# Designing a minibinder against GreA

The target is GreA, a bacterial transcription elongation factor that helps stalled RNA polymerase resume work. Its site lies toward the C-terminus, where strands, loops and short helices present both hydrophobic and acidic side chains.

Target sequence: MADEVMLSREGYDKLAKELEMLKMVERPRIADNIREAKSHGDLRENAMYHEAKLNQQRLEGRIADLEKTLQFAKVIDPSQMSGAHLGSRVKLADLEWGGELTIDLVGAFEADPLEDRISITSPMGAALLEKNVGDEIEVEAPAGTQRYRILAID

Starting binder, a helical design of 69 residues: MSEEKREEFEYLLRRFRRVKAQYDEAKREIREALEKGDIEELQDAIFWYKIYRRRVRKFLRQLGALLEQ

Computed backbone of the complex, before any changes:
Amino acid sequence: MADEVMLSREGYDKLAKELEMLKMVERPRIADNIREAKSHGDLRENAMYHEAKLNQQRLEGRIADLEKTLQFAKVIDPSQMSGAHLGSRVKLADLEWGGELTIDLVGAFEADPLEDRISITSPMGAALLEKNVGDEIEVEAPAGTQRYRILAID
Amino acid sequence: MSEEKREEFEYLLRRFRRVKAQYDEAKREIREALEKGDIEELQDAIFWYKIYRRRVRKFLRQLGALLEQ
């Protein structure tokens, strides 16, 4: 059992809020979708019904994962670490295409790519762990290797 | 169109084609991650999709501005 999950304070609170939303909003909504899909009668291979059942399975899995994660969570203090680590905010220079990128390094369950919250288990996150300002990294991306330089770690 | 402007346009178009290919590949990986049900793969693909989409839009604006001169 991987009993300890490292989270930022922000990450813990976000996961707790997500868990509540899944239980109080999504679970009932999906149950309603299943009931509605069944009402179509003679459509036994109804794609809506099968999709709704699949979503239910994913929801219950996510809830179980969140409950376990929060049960064994350890909120860490980033001030006691050096280099880029869980909880760091990292500014990067794009060495090929120019421009800057700022990301937050978070645990796997805290990830939110639309908000630039990147898991330390992802290719980008793993490449940044324990690196320092001035270091260059290479990351495998969909269309090949991407190169960055670390400009700042906060 | 001047020779300098034509050379700049062709350079930008070459770069745009590379970025468009990156963008298309990220979309393909999103579809594949969805079919697999792999949340970590999906999150990674979305992260790169966002980056590539921004690059595509930047080059489109640059090409458009050049044509309006």

Every structure and outcome here is a computed prediction, with no measured affinity behind it. Each candidate is built on the best design so far, the incumbent, and compared with it. Swaps are always in the binder, and the residues they touch belong to GreA.

## Glu25Leu/Glu29Arg

Both glutamates lie on the first helix, against GreA's Pro142. Predicted engagement of the target persists essentially unchanged. Both replacements keep that contact and Leu25 also reaches Ala143, but the starting design remains the incumbent.

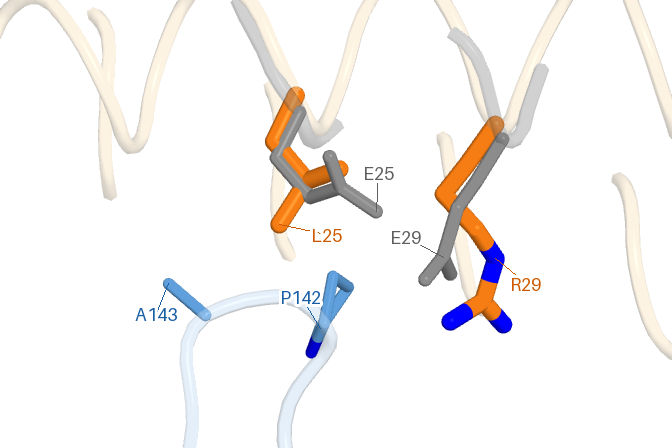
Glu25Leu/Glu29Arg beside GreA's Pro142 and Ala143, with old side chains gray, new ones orange and target residues blue. Dashes in these pictures mark polar contacts in a single prediction; some don't hold up in repeat predictions, and the text doesn't count them.

## Gln43Met/Phe47Leu

On the second helix, Gln43 touches Pro113, while Phe47 nestles among Leu101, Ile103, Ile118 and Met124. This candidate's computed binding is on par with the incumbent's. Met43 keeps Pro113, and the smaller Leu47 retains only Ile118 and Met124. New contacts from the binder's Ile51 to Leu101 and Lys58 to the Trp97 backbone may compensate.

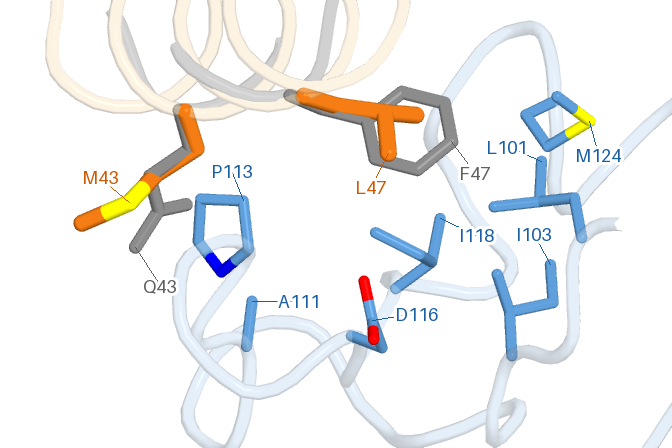
Gln43Met/Phe47Leu near GreA's Leu101, Ile103, Pro113, Ile118 and Met124.

## Ala26Trp/Asp44Ile/Lys50Leu/Arg55Lys

Ala26 touches Pro142, and Asp44 touches Pro123. Lys50 pairs with Asp116 and hydrogen-bonds to the backbone of Pro113 and Leu114. Arg55 pairs with Asp94, lies against Trp97 and hydrogen-bonds to Gln146.

Scoring suggests much poorer binding. Trp26 adds Ala141 and Ile44 shifts to Ser122, but Leu50 loses the polar bonds and Lys55 loses Gln146. The binder's Phe47 and Trp48 also shed hydrophobic contacts, so the damage may be widely spread.

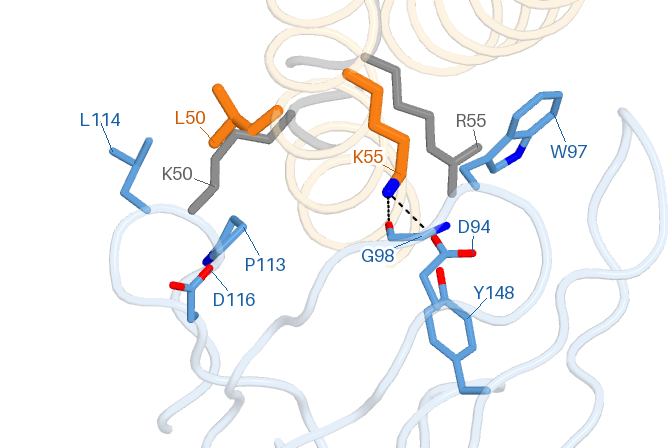
Lys50Leu and Arg55Lys near GreA's Asp94, Trp97, Leu114 and Asp116.

## Ala26Thr/Glu29Leu/Lys50Trp/Arg55Tyr

Ala26 and Glu29 flank Pro142, while Lys50 and Arg55 form salt bridges with Asp116 and Asp94. My read of the prediction is a probable loss in affinity. Thr26 and Leu29 keep Pro142, Trp50 rests on Leu114, and Tyr55 hydrogen-bonds to Asp94 and the Gly98 backbone. Both salt bridges disappear, a plausible cost on this acidic surface.

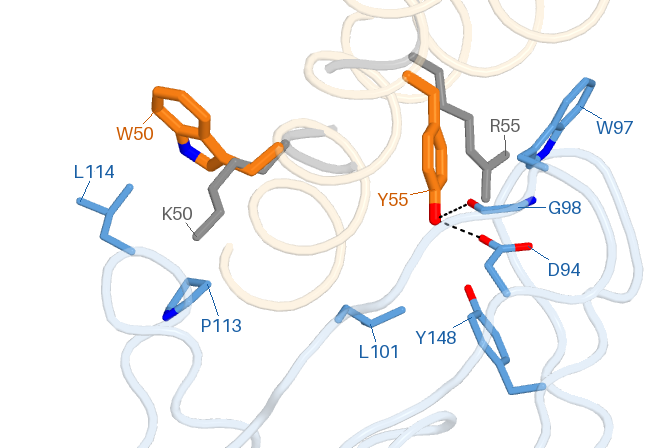
Lys50Trp and Arg55Tyr near GreA's Asp94, Trp97, Gly98 and Leu114.

## Leu34His/Lys58Arg

Leu34, on the first helix, has no lasting target contact, and Lys58, on the second, only grazes Trp97. According to the structural model, the pair increases binding. His34 stays off the interface, whereas Arg58 hydrogen-bonds to the Trp97 backbone. Arginine's broad, donor-rich tip is the likelier cause, though neither swap is tested alone. This candidate becomes the incumbent.

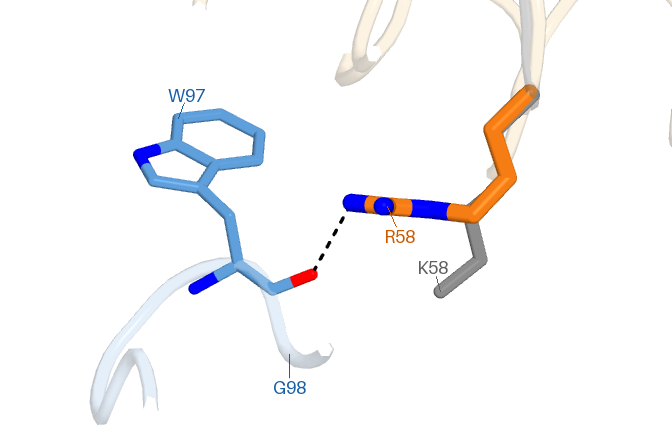
Lys58Arg beside GreA's Trp97 and Gly98, with the old binder overlaid on the new pose.

## Ile46Thr/Tyr49Phe

Ile46 lies against Pro113 and Leu114, while Tyr49 makes no consistent contact. Modelled engagement stays about the same. Thr46 keeps both partners and Phe49 gains none, suggesting that a smaller branched side chain suffices at 46. The incumbent stays.

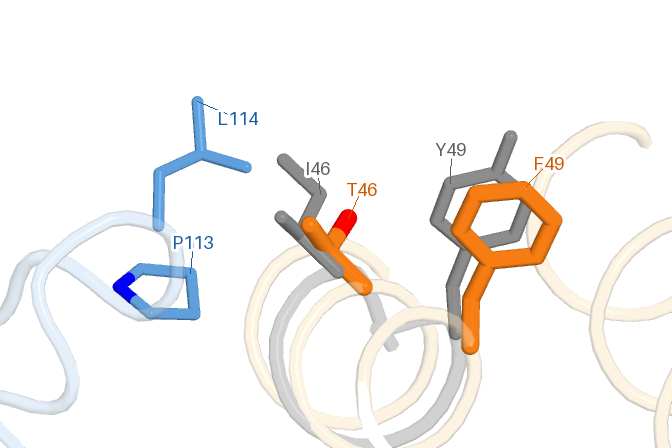
Ile46Thr/Tyr49Phe with GreA's Pro113 and Leu114.

## Glu29Tyr/Asp38Glu/Asp44Asn/Lys50Ala

Glu29 touches Pro142, Asp44 touches Pro123, and Lys50 holds Asp116 and the nearby backbone. Asp38, in the binder's loop, forms a salt bridge with GreA's own Arg58.

Predicted binding is stronger than the incumbent's, and all four swaps carry forward. Tyr29 and Asn44 keep their prolines, Glu38 lets go, and Ala50 merely brushes Leu114. The binder's Arg54 now pairs with Asp116, which may explain why Lys50 is dispensable. Aromatic rings suit proline, so Tyr29 may help, but no swap can be singled out.

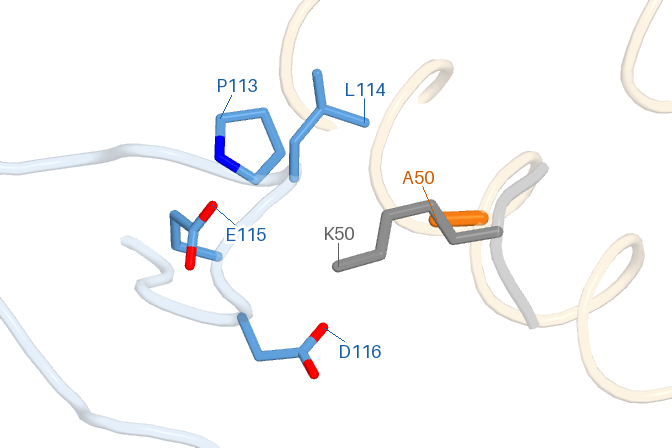
Lys50Ala beside GreA's Pro113, Leu114, Glu115 and Asp116.

## Tyr29Asp/Arg54Lys

Tyr29 covers Pro142, and Arg54 pairs with Asp116. Scoring points to poorer binding. Lys54 preserves the salt bridge, but Asp29 hardly reaches Pro142, and the binder's Glu25 and Tyr52 slip off Ala143. Looser packing around this target loop seems the likelier explanation.

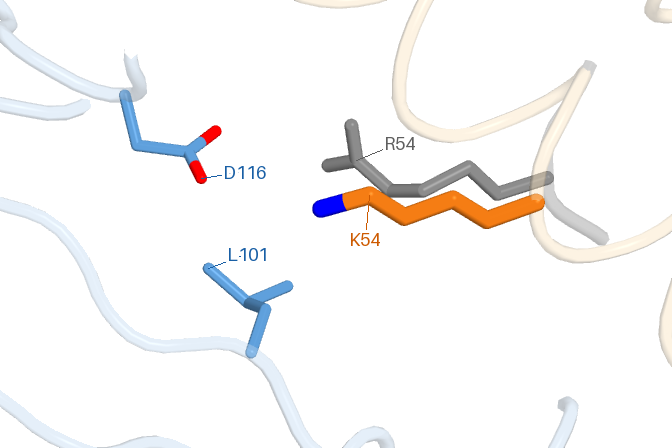
Arg54Lys with GreA's Leu101 and Asp116.

## Val19Ser/Glu25Ile

On the first helix, Val19 touches Trp97, and Glu25 now meets both Pro142 and Ala143. I read the prediction as a probable gain in affinity, making this the incumbent. Ser19 only skims Trp97, while Ile25 keeps both partners. A hydrophobic side chain may suit this nonpolar loop better than a carboxylate. However, leucine here brought no gain in its earlier pairing, so the cause is uncertain.

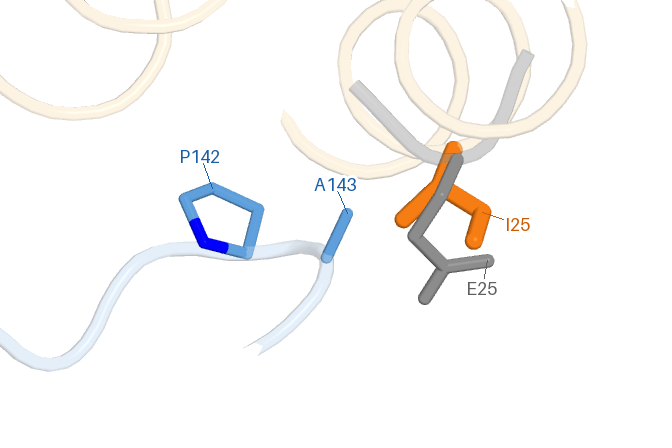
Glu25Ile against GreA's Pro142 and Ala143.

## Arg55Ala/Phe59Leu

Arg55 links Asp94, Trp97 and Gln146, and Phe59 also leans on Trp97. In the structural model, these swaps sharply decrease binding. Both replacements still touch Trp97, but alanine can make neither of arginine's polar bonds, which likely accounts for much of the drop. The binder's Tyr52 also loses a hydrogen bond to the Ala143 backbone.

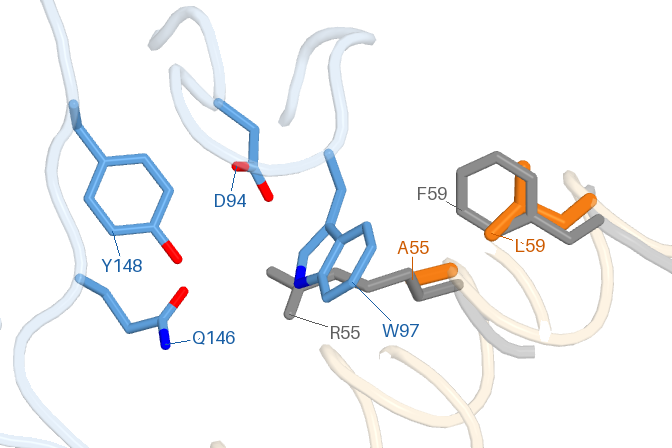
Arg55Ala/Phe59Leu near GreA's Asp94, Trp97, Gln146 and Tyr148.

## Ser19Met/Arg55Phe

Ser19 sits at the fringe of Trp97, while Arg55 lies against it and bonds to Asp94 and Gln146. Predicted engagement wanes steeply. Met19 and Phe55 both contact Trp97, but Phe55 sets an uncharged ring against Asp94, and the binder's Tyr52 leaves Ala143. Added hydrophobic bulk apparently cannot replace the polar bonds.

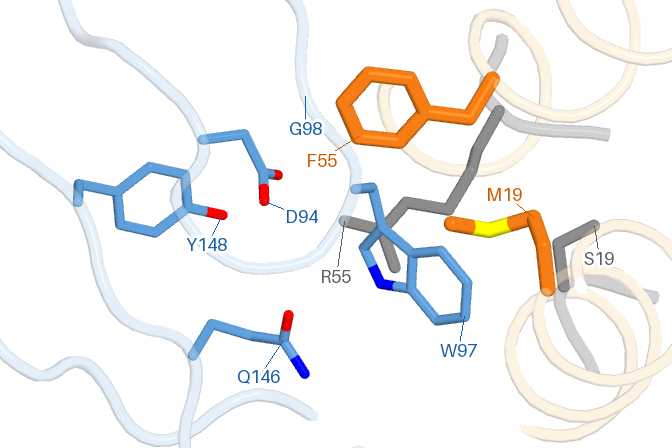
Ser19Met/Arg55Phe near GreA's Asp94, Trp97 and Gln146.

## Arg18Asp/Arg54Met

Arg18, on the first helix, pairs with Glu96 and touches Trp97, while Arg54 pairs with Asp116. Computed binding is weaker than the incumbent's. Asp18 keeps only Trp97, and Met54 leaves the interface. Losing both salt bridges and placing a negative charge near Glu96 probably explains the decline.

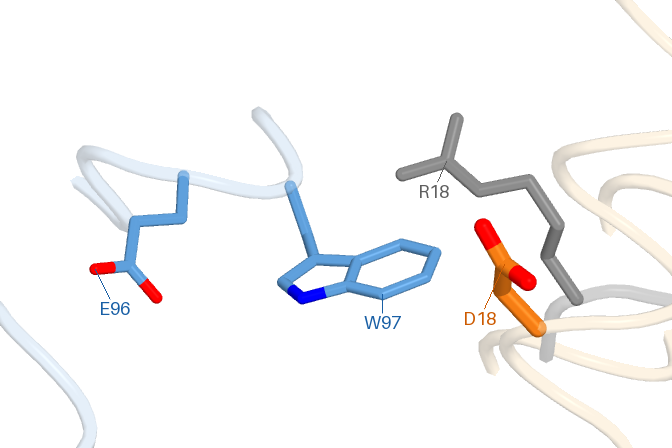
Arg18Asp beside GreA's Glu96 and Trp97.

## Arg18Trp/Arg55Ile

These arginines both touch Trp97 and pair with Glu96 and Asp94, respectively. Scoring indicates poorer binding. Trp18 and Ile55 retain Trp97 but neither acidic partner, again suggesting that charge pairing matters. The binder's Tyr52 trades Ala143 for a hydrogen bond to Gln146.

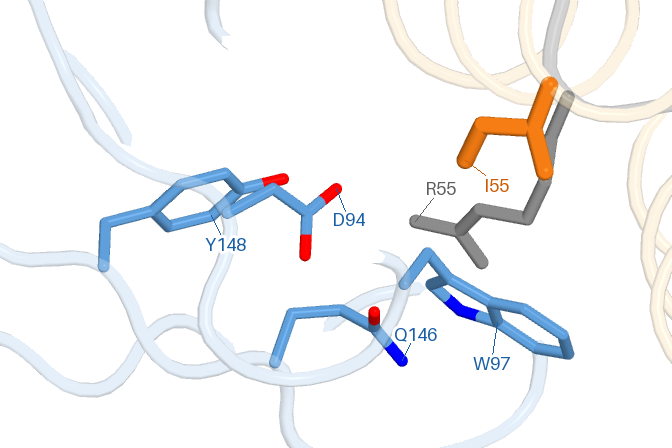
Arg55Ile near GreA's Asp94, Trp97, Gln146 and Tyr148.

## Glu40Thr/Arg55Tyr

Glu40, on the second helix, lightly touches Ala108 and Thr121, while Arg55 holds Asp94, Trp97 and Gln146. My read of the model is that affinity probably falls. Thr40 makes no lasting contact. Tyr55 keeps Trp97 and hydrogen-bonds to Asp94, but its neutral hydroxyl seems a poor substitute for the salt bridge and the bond to Gln146.

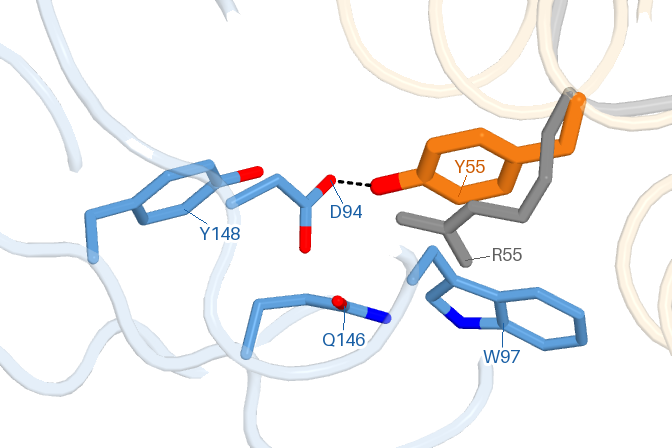
Arg55Tyr near GreA's Asp94, Trp97, Gln146 and Tyr148.

## Phe47Tyr/Trp48Phe

Midway along the second helix, Phe47 contacts Ile103, Ile118 and Met124. Trp48 fits among Met124, Val139, Ala141, Pro142, Gln146 and Tyr148.

According to the model, the pair greatly decreases binding. Both positions keep their partners and Tyr47 adds Pro113, so these contacts alone do not explain it. Phe48 may fill its pocket less completely, or Tyr47 may bury a hydroxyl unfavorably. The binder's Glu40 also approaches the like-charged Asp65 of GreA.

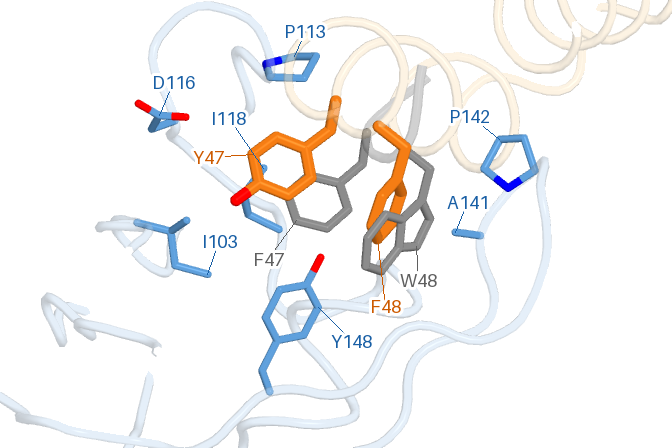
Phe47Tyr/Trp48Phe among GreA's Ile103, Ile118, Pro142 and Tyr148.

## Arg18Gly/Tyr29Asp/Gln43Lys/Tyr52Phe

Arg18 holds Glu96 and Trp97, Tyr29 touches Pro142, and Gln43 touches Pro113. Tyr52, on the second helix, hydrogen-bonds to the Ala143 backbone.

Modelled engagement wanes. Gly18 gives up the salt bridge and most contact with Trp97, while Asp29 and Lys43 keep their prolines. Phe52 loses the hydrogen bond and settles against Pro142 and Gln146. Positions 18 and 29 are plausible culprits, as both changed in earlier losing candidates.

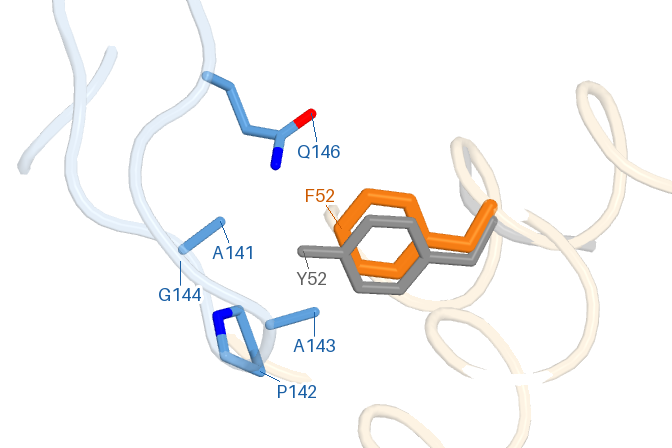
Tyr52Phe beside GreA's Pro142, Ala143 and Gln146.

## Glu40Lys/Tyr52Phe

Glu40 grazes Ala108 and Thr121, and Tyr52 bonds to the Ala143 backbone. Predicted binding is on par with that of the incumbent, which stays. Lys40 finds no stable partner, while Phe52 rests on Ala143 and Gln146. The hydroxyl therefore looks dispensable, which shifts suspicion for the previous loss onto the other swaps.

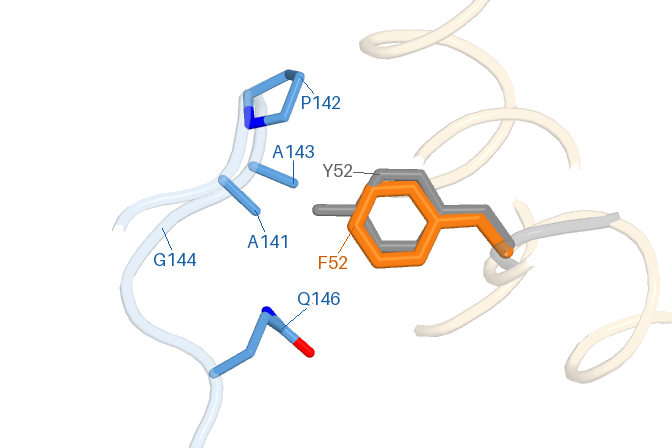
Tyr52Phe near GreA's Ala141, Pro142, Ala143, Gly144 and Gln146.

## The final design

The best design comes from the Val19Ser/Glu25Ile candidate and also carries Leu34His/Lys58Arg and Glu29Tyr/Asp38Glu/Asp44Asn/Lys50Ala. Its predicted binding is far better than the starting design's, and its interface is modelled with confidence.

Final sequence: MSEEKREEFEYLLRRFRRSKAQYDIAKRYIREAHEKGEIEELQNAIFWYAIYRRRVRRFLRQLGALLEQ

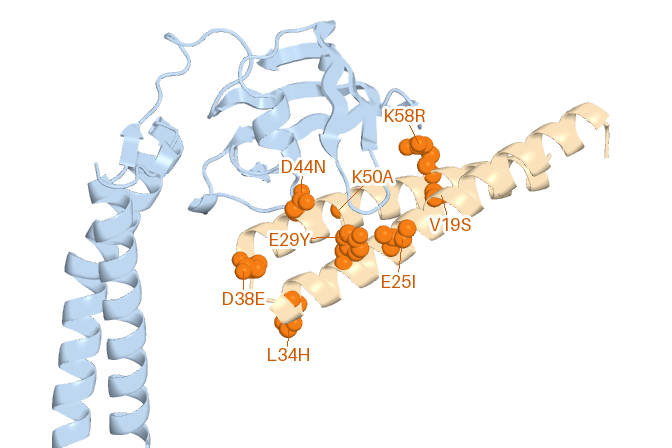
The final complex, with GreA pale blue, the binder pale orange and side chains that differ from the start as orange spheres.

## What GreA wants from a binder

The predictions favor a hydrophobic center bordered by positive charge, although swaps made in groups leave individual contributions inferred. At the center, they favor the binder's Trp48 between GreA's Met124 and Tyr148, with Phe47 against Ile103, Ile118 and Met124. Leucine appears tolerable at 47.

At the border, they favor the binder's Arg55 facing Asp94 and Gln146, Arg18 facing Glu96, and Arg54 facing Asp116. Every candidate that replaces Arg55 fares worse, even with lysine. The binder's Arg58 bonds to the backbone of Trp97 and Gly98, while its Arg15, Gln22 and Phe59 help surround the Trp97 ring.

Over GreA's Pro142 and Ala143, the predictions favor the nonpolar surfaces of the binder's Ile25 and Tyr29, with an aromatic ring at 52. Binder positions 40, 43, 46 and 49 look more forgiving. The changes to avoid are removing positive charge opposite the acidic residues without another partner taking over, placing aspartate at 18 or 29, and exchanging the central pair for Tyr47 and Phe48.